Interviewer: The target is small ribosomal subunit protein bS20: MANIKSAIKRVRVNNDSRLRNQALKSDLRTAVKHVETAVSNNDAATAKTALLTASSKIDKAAQSGVIHRNKANRQKSNLTKKVNSIGA

The starting minibinder is: SLLEDIDDVLDEIGPHHGEEFADMLDSAGRTVDAVMDLEEAGPAASPAVLAATRRRLRRKIDRIIDLLRGKDPELAEQLRELAEAYFNQ

Structure prediction before any mutation:
Amino acid sequence: MANIKSAIKRVRVNNDSRLRNQALKSDLRTAVKHVETAVSNNDAATAKTALLTASSKIDKAAQSGVIHRNKANRQKSNLTKKVNSIGA
Amino acid sequence: SLLEDIDDVLDEIGPHHGEEFADMLDSAGRTVDAVMDLEEAGPAASPAVLAATRRRLRRKIDRIIDLLRGKDPELAEQLRELAEAYFNQ
Repeated sequence: MANIKSAIKRVRVNNDSRLRNQALKSDLRTAVKHVETAVSNNDAATAKTALLTASSKIDKAAQSGVIHRNKANRQKSNLTKKVNSIGA
Repeated sequence: SLLEDIDDVLDEIGPHHGEEFADMLDSAGRTVDAVMDLEEAGPAASPAVLAATRRRLRRKIDRIIDLLRGKDPELAEQLRELAEAYFNQ
């Protein structure tokens, strides 16, 4: 019989994961915003550098299970398309 | 932002409730992305397109809330409260 302390700890770990995941996603959104800002400024060099940083964070989030891989693939495709639109 | 908070709750559903929500979550996520792009475009975005896209998002979120209520009522209520705040502002 699993003791009640183990069940309570499992629940708390899940709640802590939700808070940690929110912080990681906030950091990810900041990186995405940097890409979008560079694109709106038509700054290709900055946008390309920011894209590499955002892509790395997106991949890490998907590998950690914070976001579904379908979302990760979608986010990377959308950002790459935006960066590729500079100068079009 | 409230739309980012909605997106965060949608992301919590996938890992915890498996593939049964996968298609609905992907569809809702694409619509969240579209609304975010339209909001960031400001005056360049058609107000009618933004309104129609928001209505489509609301319908998708409402369906997710209904199905989630039987599996995770606390998360369903959180999503419902965020949706009310966002769509009624």

Designer: Nothing here is measured; every structure and every effect on binding is a computed prediction.

Interviewer: Will E4L, D8M and D37L together let the binder engage the target more strongly?

Designer: No, the prediction is less strongly. In the parent, the best design so far, E4 touches target R29, D8 forms salt bridges with target K25 and R29, and D37 pairs with target K82. The candidate has no reliable pose, perhaps because hydrophobic side chains cannot complement those positive charges.

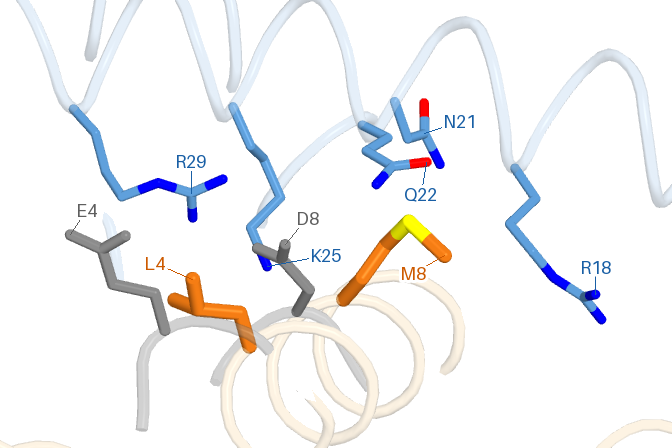
D8M and E4L near target K25 and R29, with old side chains gray, new ones orange and target residues blue. Each close-up shows one of several predicted models, with close polar atoms joined by dashes; only those that persist from model to model count as bonds in the text.

Interviewer: Does D11E strengthen binding?

Designer: No, predicted binding gets weaker. Binder D11, in helix 1, lies against target K25 and K71 and forms salt bridges with both. Glutamate keeps the charge, yet the docking becomes uncertain, suggesting that length matters here.

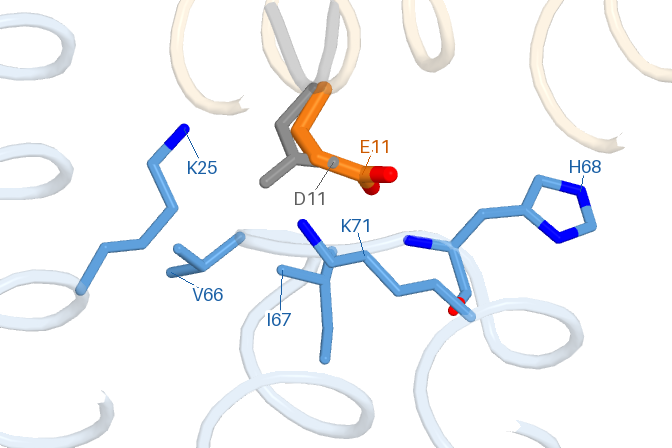
D11E laid onto the parent's pose, near target K25, H68 and K71.

Interviewer: Do D11Q, G29E and E40F leave binding intact?

Designer: No, they impair modelled binding. They remove the charges that pair binder D11 with target K25 and K71, and binder E40 with target K33, while adding a side chain where G29 grazes target R74. No dependable pose emerges, and their effects cannot be separated.

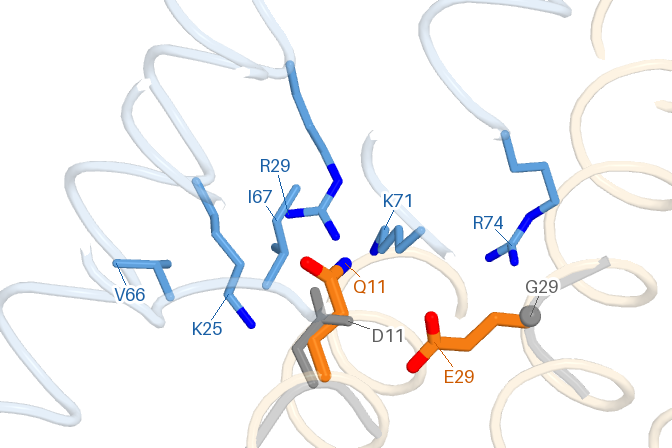
D11Q and G29E laid onto the parent's pose, near target K25, K71 and R74.

Interviewer: What is the impact of P15L on binding strength?

Designer: Predicted strength increases greatly, and this becomes the parent. Proline only brushes target G65, whereas leucine settles against the target loop at G65, I67 and H68. It probably offers more nonpolar surface, and may suit helix 1 better. The pose shifts, adding salt bridges from binder D5, D7 and D8 to target R29, R74 and K71, respectively. D8 loses its bridge to target K25, and D11 loses both of its own.

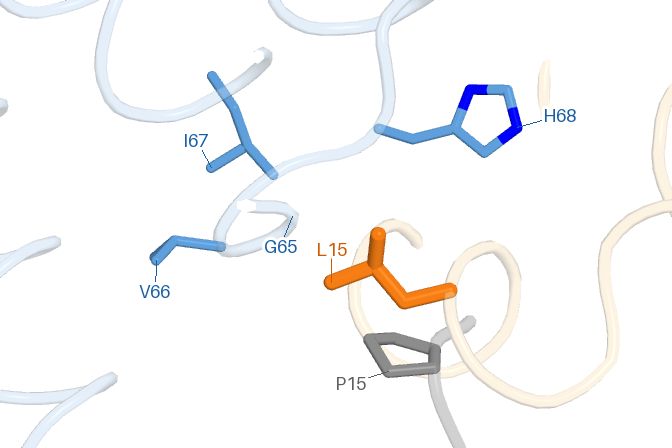
P15L beside target G65, V66, I67 and H68.

Interviewer: What is expected of D7E, L15F and D26F?

Designer: Decline, and a large one. Parent D7 pairs with target K71 and R74, L15 rests on the loop, and D26 skims target N70. All three side chains grow, and the binder cannot be placed with confidence. Crowding is one possible reason.

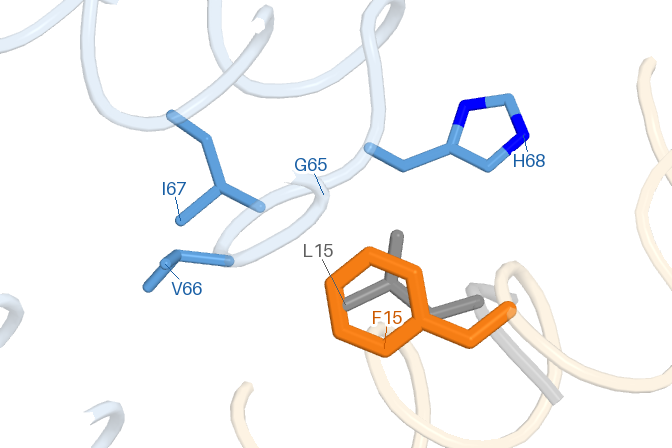
L15F beside target G65, I67 and H68.

Interviewer: Will E4N, D11L and E40I make the binder hold more strongly?

Designer: No, far less strongly in the prediction, with no settled pose. Parent E4 contacts target R29, and E40 pairs with target K82. D11 now nestles against target I67, H68 and K71 and hydrogen-bonds to the H68 backbone. A leucine side chain cannot make that bond, which may be part of the cost.

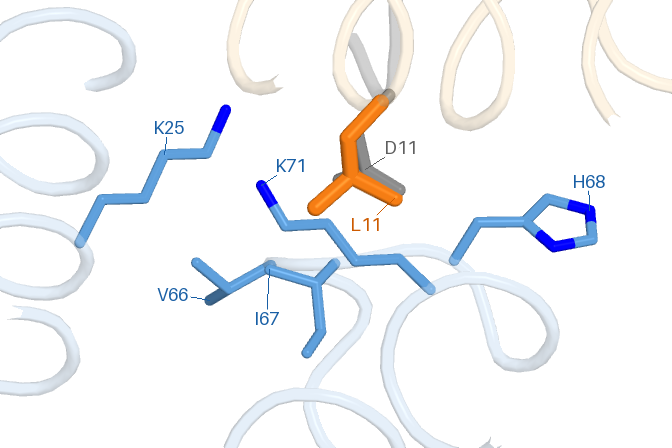
D11L laid onto the parent's pose, near target I67, H68 and K71.

Interviewer: Do L15Y, L75F and E81D strengthen binding?

Designer: No, computed binding gets much weaker, and the pose is unresolved. Binder L75 and E81, in helix 4, have no consistent target contact. That makes a bulky tyrosine against the target loop my suspect, though changes within the binder could also contribute.

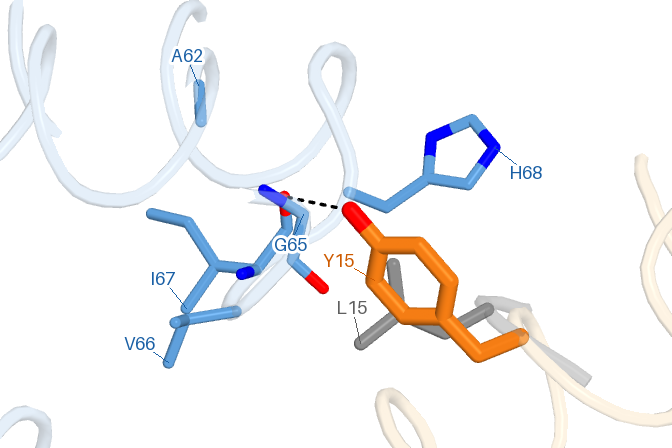
L15Y near target A62, G65, I67 and H68.

Interviewer: Does D11Q alone leave binding intact?

Designer: No, it severely impairs predicted binding and leaves no trustworthy pose. Glutamine can form hydrogen bonds, but it is longer and neutral. I infer that the site beside target K71 and the H68 backbone prefers a short carboxylate.

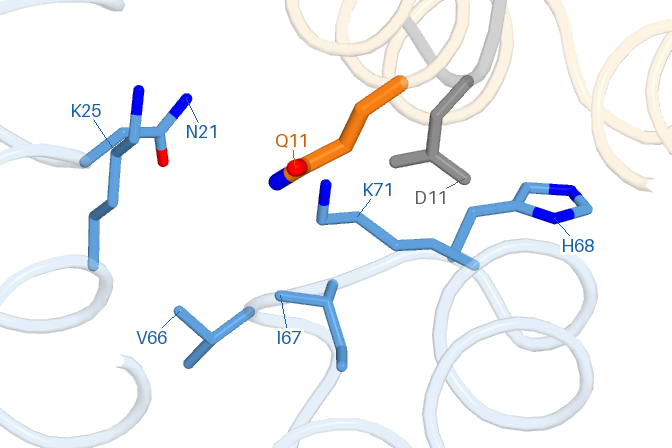
D11Q near target K25, I67, H68 and K71.

Interviewer: How does the binder substitution L68V affect binding strength?

Designer: Modelled strength increases, so the new parent carries P15L and L68V. Neither leucine nor valine at this helix 3 position keeps in touch with the target, so the contacts do not explain the gain.

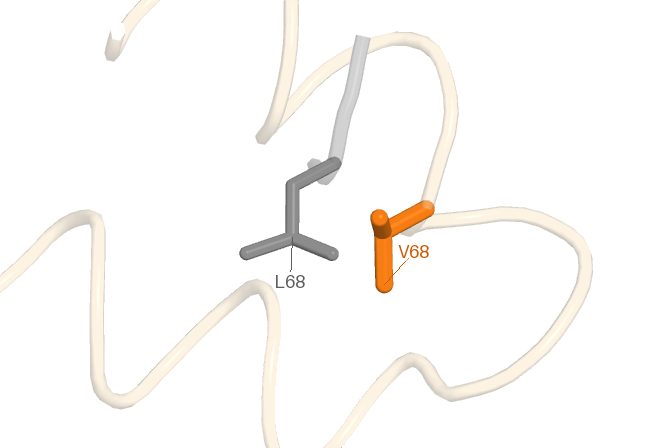
L68V in the binder, with no target residue close enough to draw.

Interviewer: Give me a verdict on the predicted consequence of D8L.

Designer: Decline, a steep one. Binder D8 lies against target K25 and forms salt bridges with R29 and K71, while leucine only grazes the two lysines. Binder E4 also loses its backbone hydrogen bond and salt bridge to target R29. The aspartate seems to support a wider charged network.

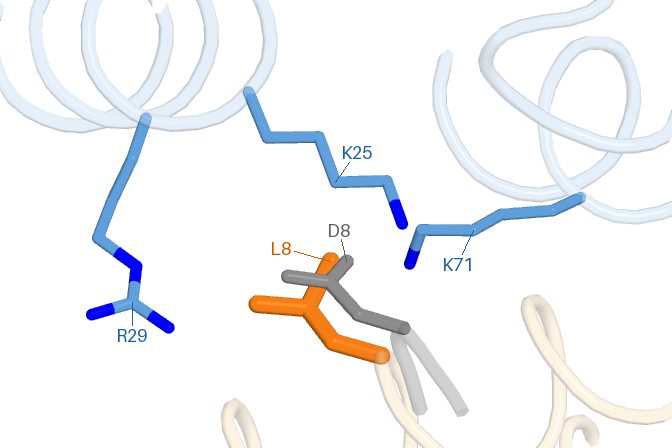
D8L near target K25, R29 and K71.

Interviewer: Will D7L, D8L and E81D give stronger engagement?

Designer: No, it is predicted to be much weaker, with no clear docking. The leucines remove the charges that pair with target R29, K71 and R74. That probably matters more than shortening binder E81, which scarcely reaches target A7, since D8L is costly by itself.

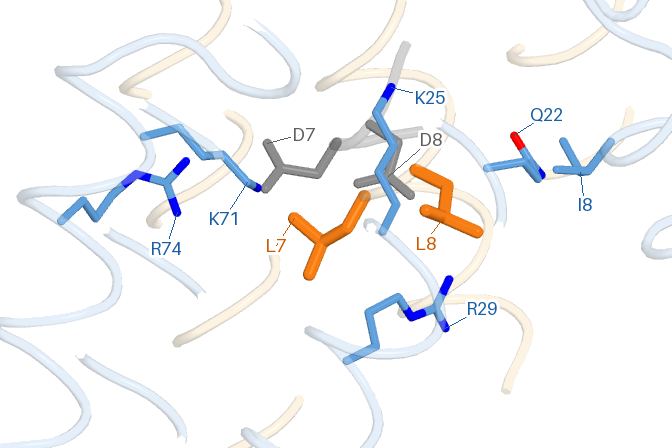
D8L and D7L near target K25, R29, K71 and R74.

Interviewer: Do L2K, E12M and L15F strengthen binding?

Designer: No, modelled binding weakens sharply, and the placement is uncertain. Parent L2 has no lasting target contact, but E12 pairs with target R18, and L15 covers the loop from G65 to H68. Either the lost charge or the aromatic ring could be responsible.

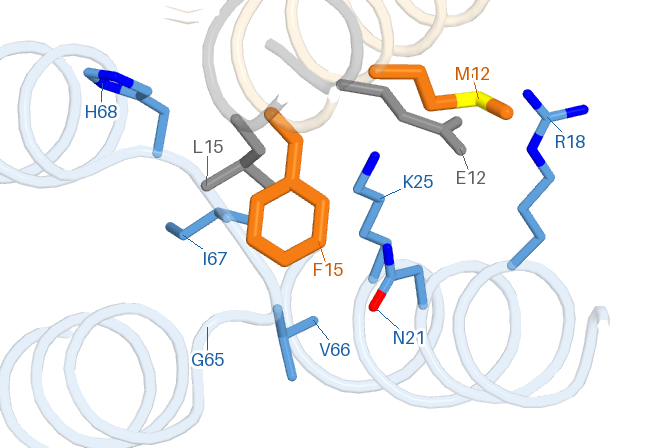
L15F and E12M near target R18 and G65 to H68.

Interviewer: Does L15D leave binding intact?

Designer: No, it greatly impairs predicted binding, and no convincing pose remains. Aspartate replaces leucine's nonpolar contact with a short, charged group that is costly to bury. However basic the target is elsewhere, the patch around its V66 and I67 appears to want a hydrophobic partner.

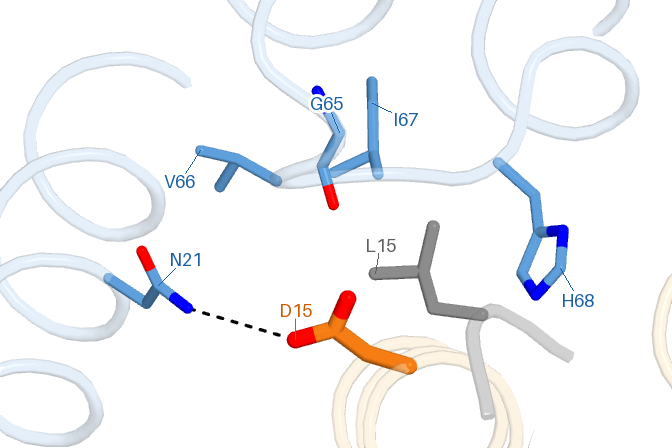
L15D beside target G65, V66, I67 and H68.

Interviewer: Identify the impact of R30D on binding strength.

Designer: Computed strength decreases. Either residue at this helix 2 position only brushes target R74. Binder D26 gains a hydrogen bond to target N70, while L15 loses contact with target V66. Those changes give no clear explanation, but an extra acid near an arginine need not help.

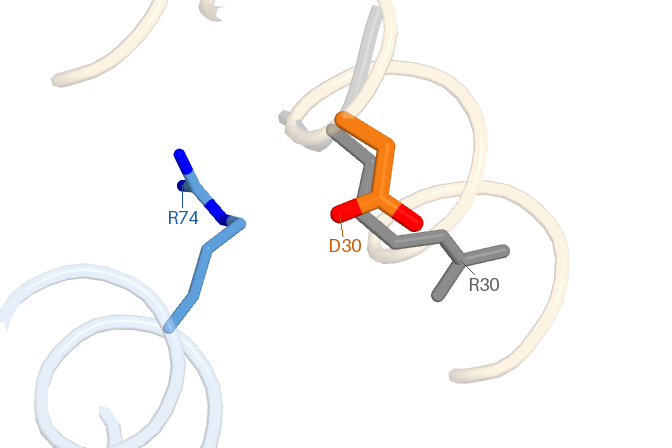
R30D beside target R74.

Interviewer: A verdict on what to expect from L2M, D11F and D33W?

Designer: Decline, by a wide margin, and in a different pose. Binder position 2 stays out of contact. F11 touches target K25, I67 and K71 but lacks the bond to the H68 backbone. Parent D33 pairs with target R74 and hydrogen-bonds to N78, whereas W33 sits on the target loop instead. The new aromatic contacts apparently do not make up for the polar ones lost.

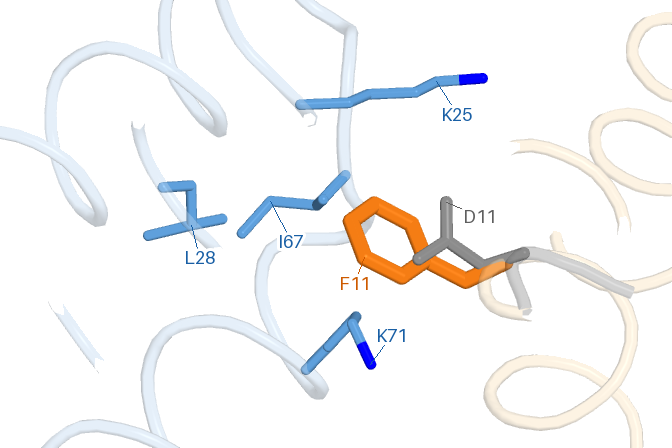
D11F near target K25, L28, I67 and K71, with the parent laid onto the new pose.

Interviewer: Will H16E, D33N and L82Y let the binder engage more strongly?

Designer: No, much less strongly, as modelled. Binder positions 16 and 82 make no stable target contact before or after. N33 loses the salt bridge to target R74 and the hydrogen bond to N78, a plausible cause that is not isolated here. Target R74 also gains a bridge to binder D26 and loses its backbone hydrogen bond with binder G29.

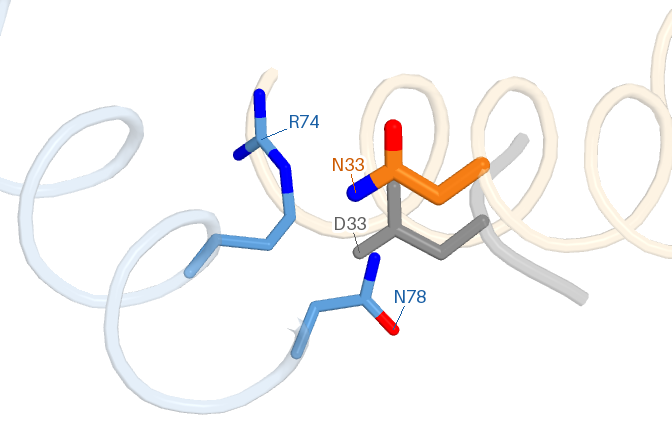
D33N near target R74 and N78.

Interviewer: Do E12W, L15W and D26N strengthen binding?

Designer: No, predicted binding gets far weaker, and the pose is in doubt. Parent E12 pairs with target R18, L15 covers the target loop, and D26 rests against target N70. Losing two negative charges and accommodating two bulky rings could both contribute.

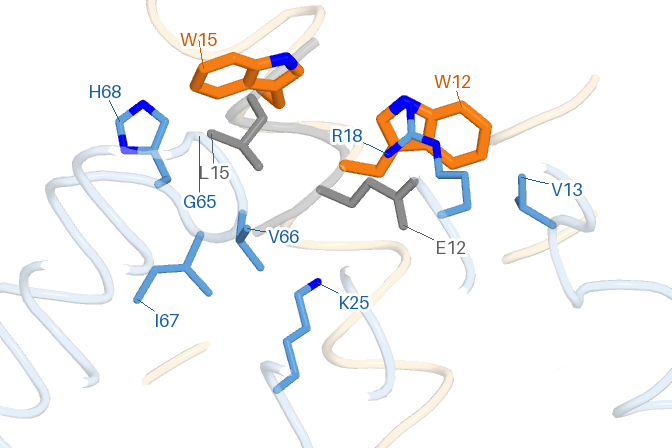
L15W and E12W near target R18, K25 and G65 to H68.

Interviewer: Does D33E leave binding intact?

Designer: No, it badly impairs computed binding. Glutamate still lies against target R74 and pairs with it, but the hydrogen bond to target N78 disappears. As in the candidate containing D33N, target R74 picks up binder D26 and loses the bond with G29. With charge preserved, the longer side chain's fit is the likely problem.

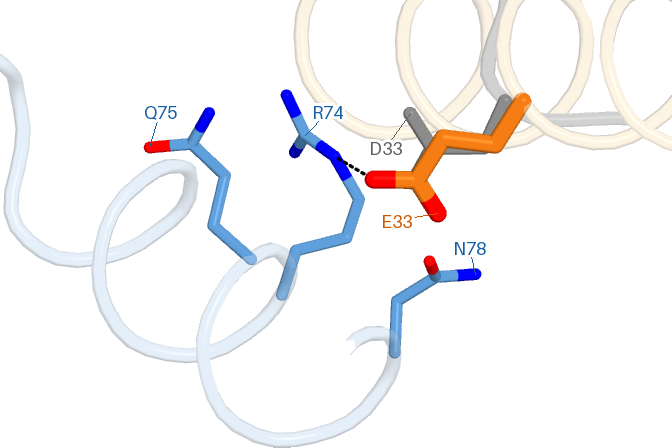
D33E near target R74, Q75 and N78.

Interviewer: What is the impact of E19D, D33L and E40A on binding strength?

Designer: Predicted strength increases, so all three are kept. Binder L33 trades aspartate's polar bonds for close contact with both target R74 and N78. A40 gives up a bridge to target K82 but removes a like charge near target E36, and position 19, previously out of contact, now skims target H68 and R69.

The pose shifts: binder D26 pairs with target R74 and D37 hydrogen-bonds to target N78, while L15 leaves target G65 and V66. Binder G29 loses its bond here too, so that bond seems dispensable. No single substitution can take the credit.

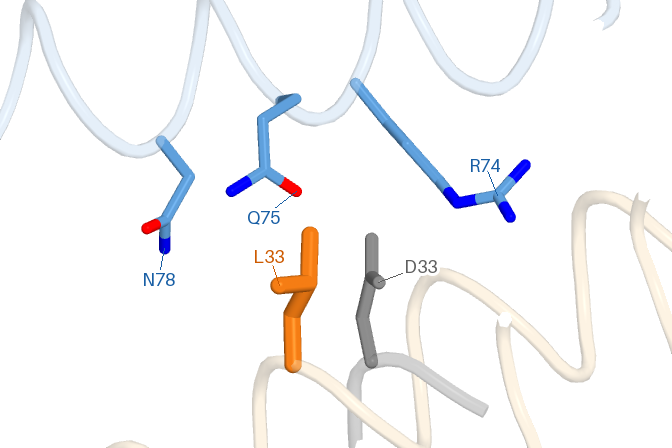
D33L near target R74, Q75 and N78.

Interviewer: Which design is best overall?

Designer: The one carrying P15L, E19D, D33L, E40A and L68V, which has a confidently modelled interface and is predicted to bind far better than the start: SLLEDIDDVLDEIGLHHGDEFADMLDSAGRTVLAVMDLEAAGPAASPAVLAATRRRLRRKIDRIIDLVRGKDPELAEQLRELAEAYFNQ

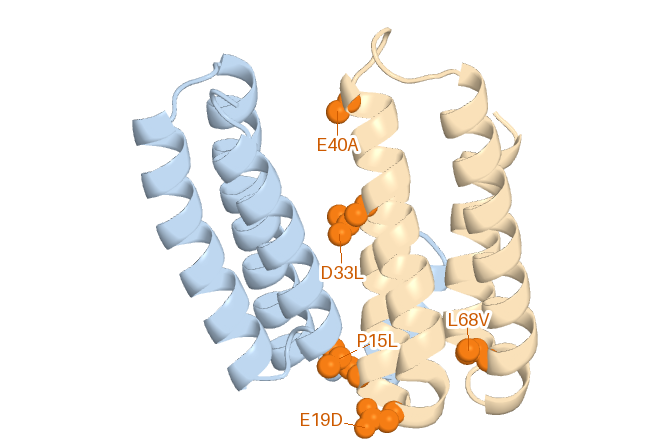
The whole final complex, with the target pale blue, the binder pale orange and side chains that differ from the start as orange spheres.

Interviewer: What does this target want from a binder?

Designer: The predictions favor an acidic face with well-placed leucines. On helix 1, E4, D5, D7 and D8 meet the positive charges of target R29, K71 and R74. Position 11 favors aspartate, which reaches the target's H68 backbone, and position 15 favors leucine against target I67 and H68. On helix 2, D26 and D37 pair with target R74 and K82, R30 rests against R74, and L33 spans R74 and N78, though that leucine is only seen alongside other substitutions.

They argue against stripping the charge from binder position 8, lengthening or neutralizing D11, putting aspartate at 15 or 30, and putting glutamate at 33. Aromatics at 15 also look unfavorable, although each comes with other changes. Charge complementarity appears to help only where the side chain also fits.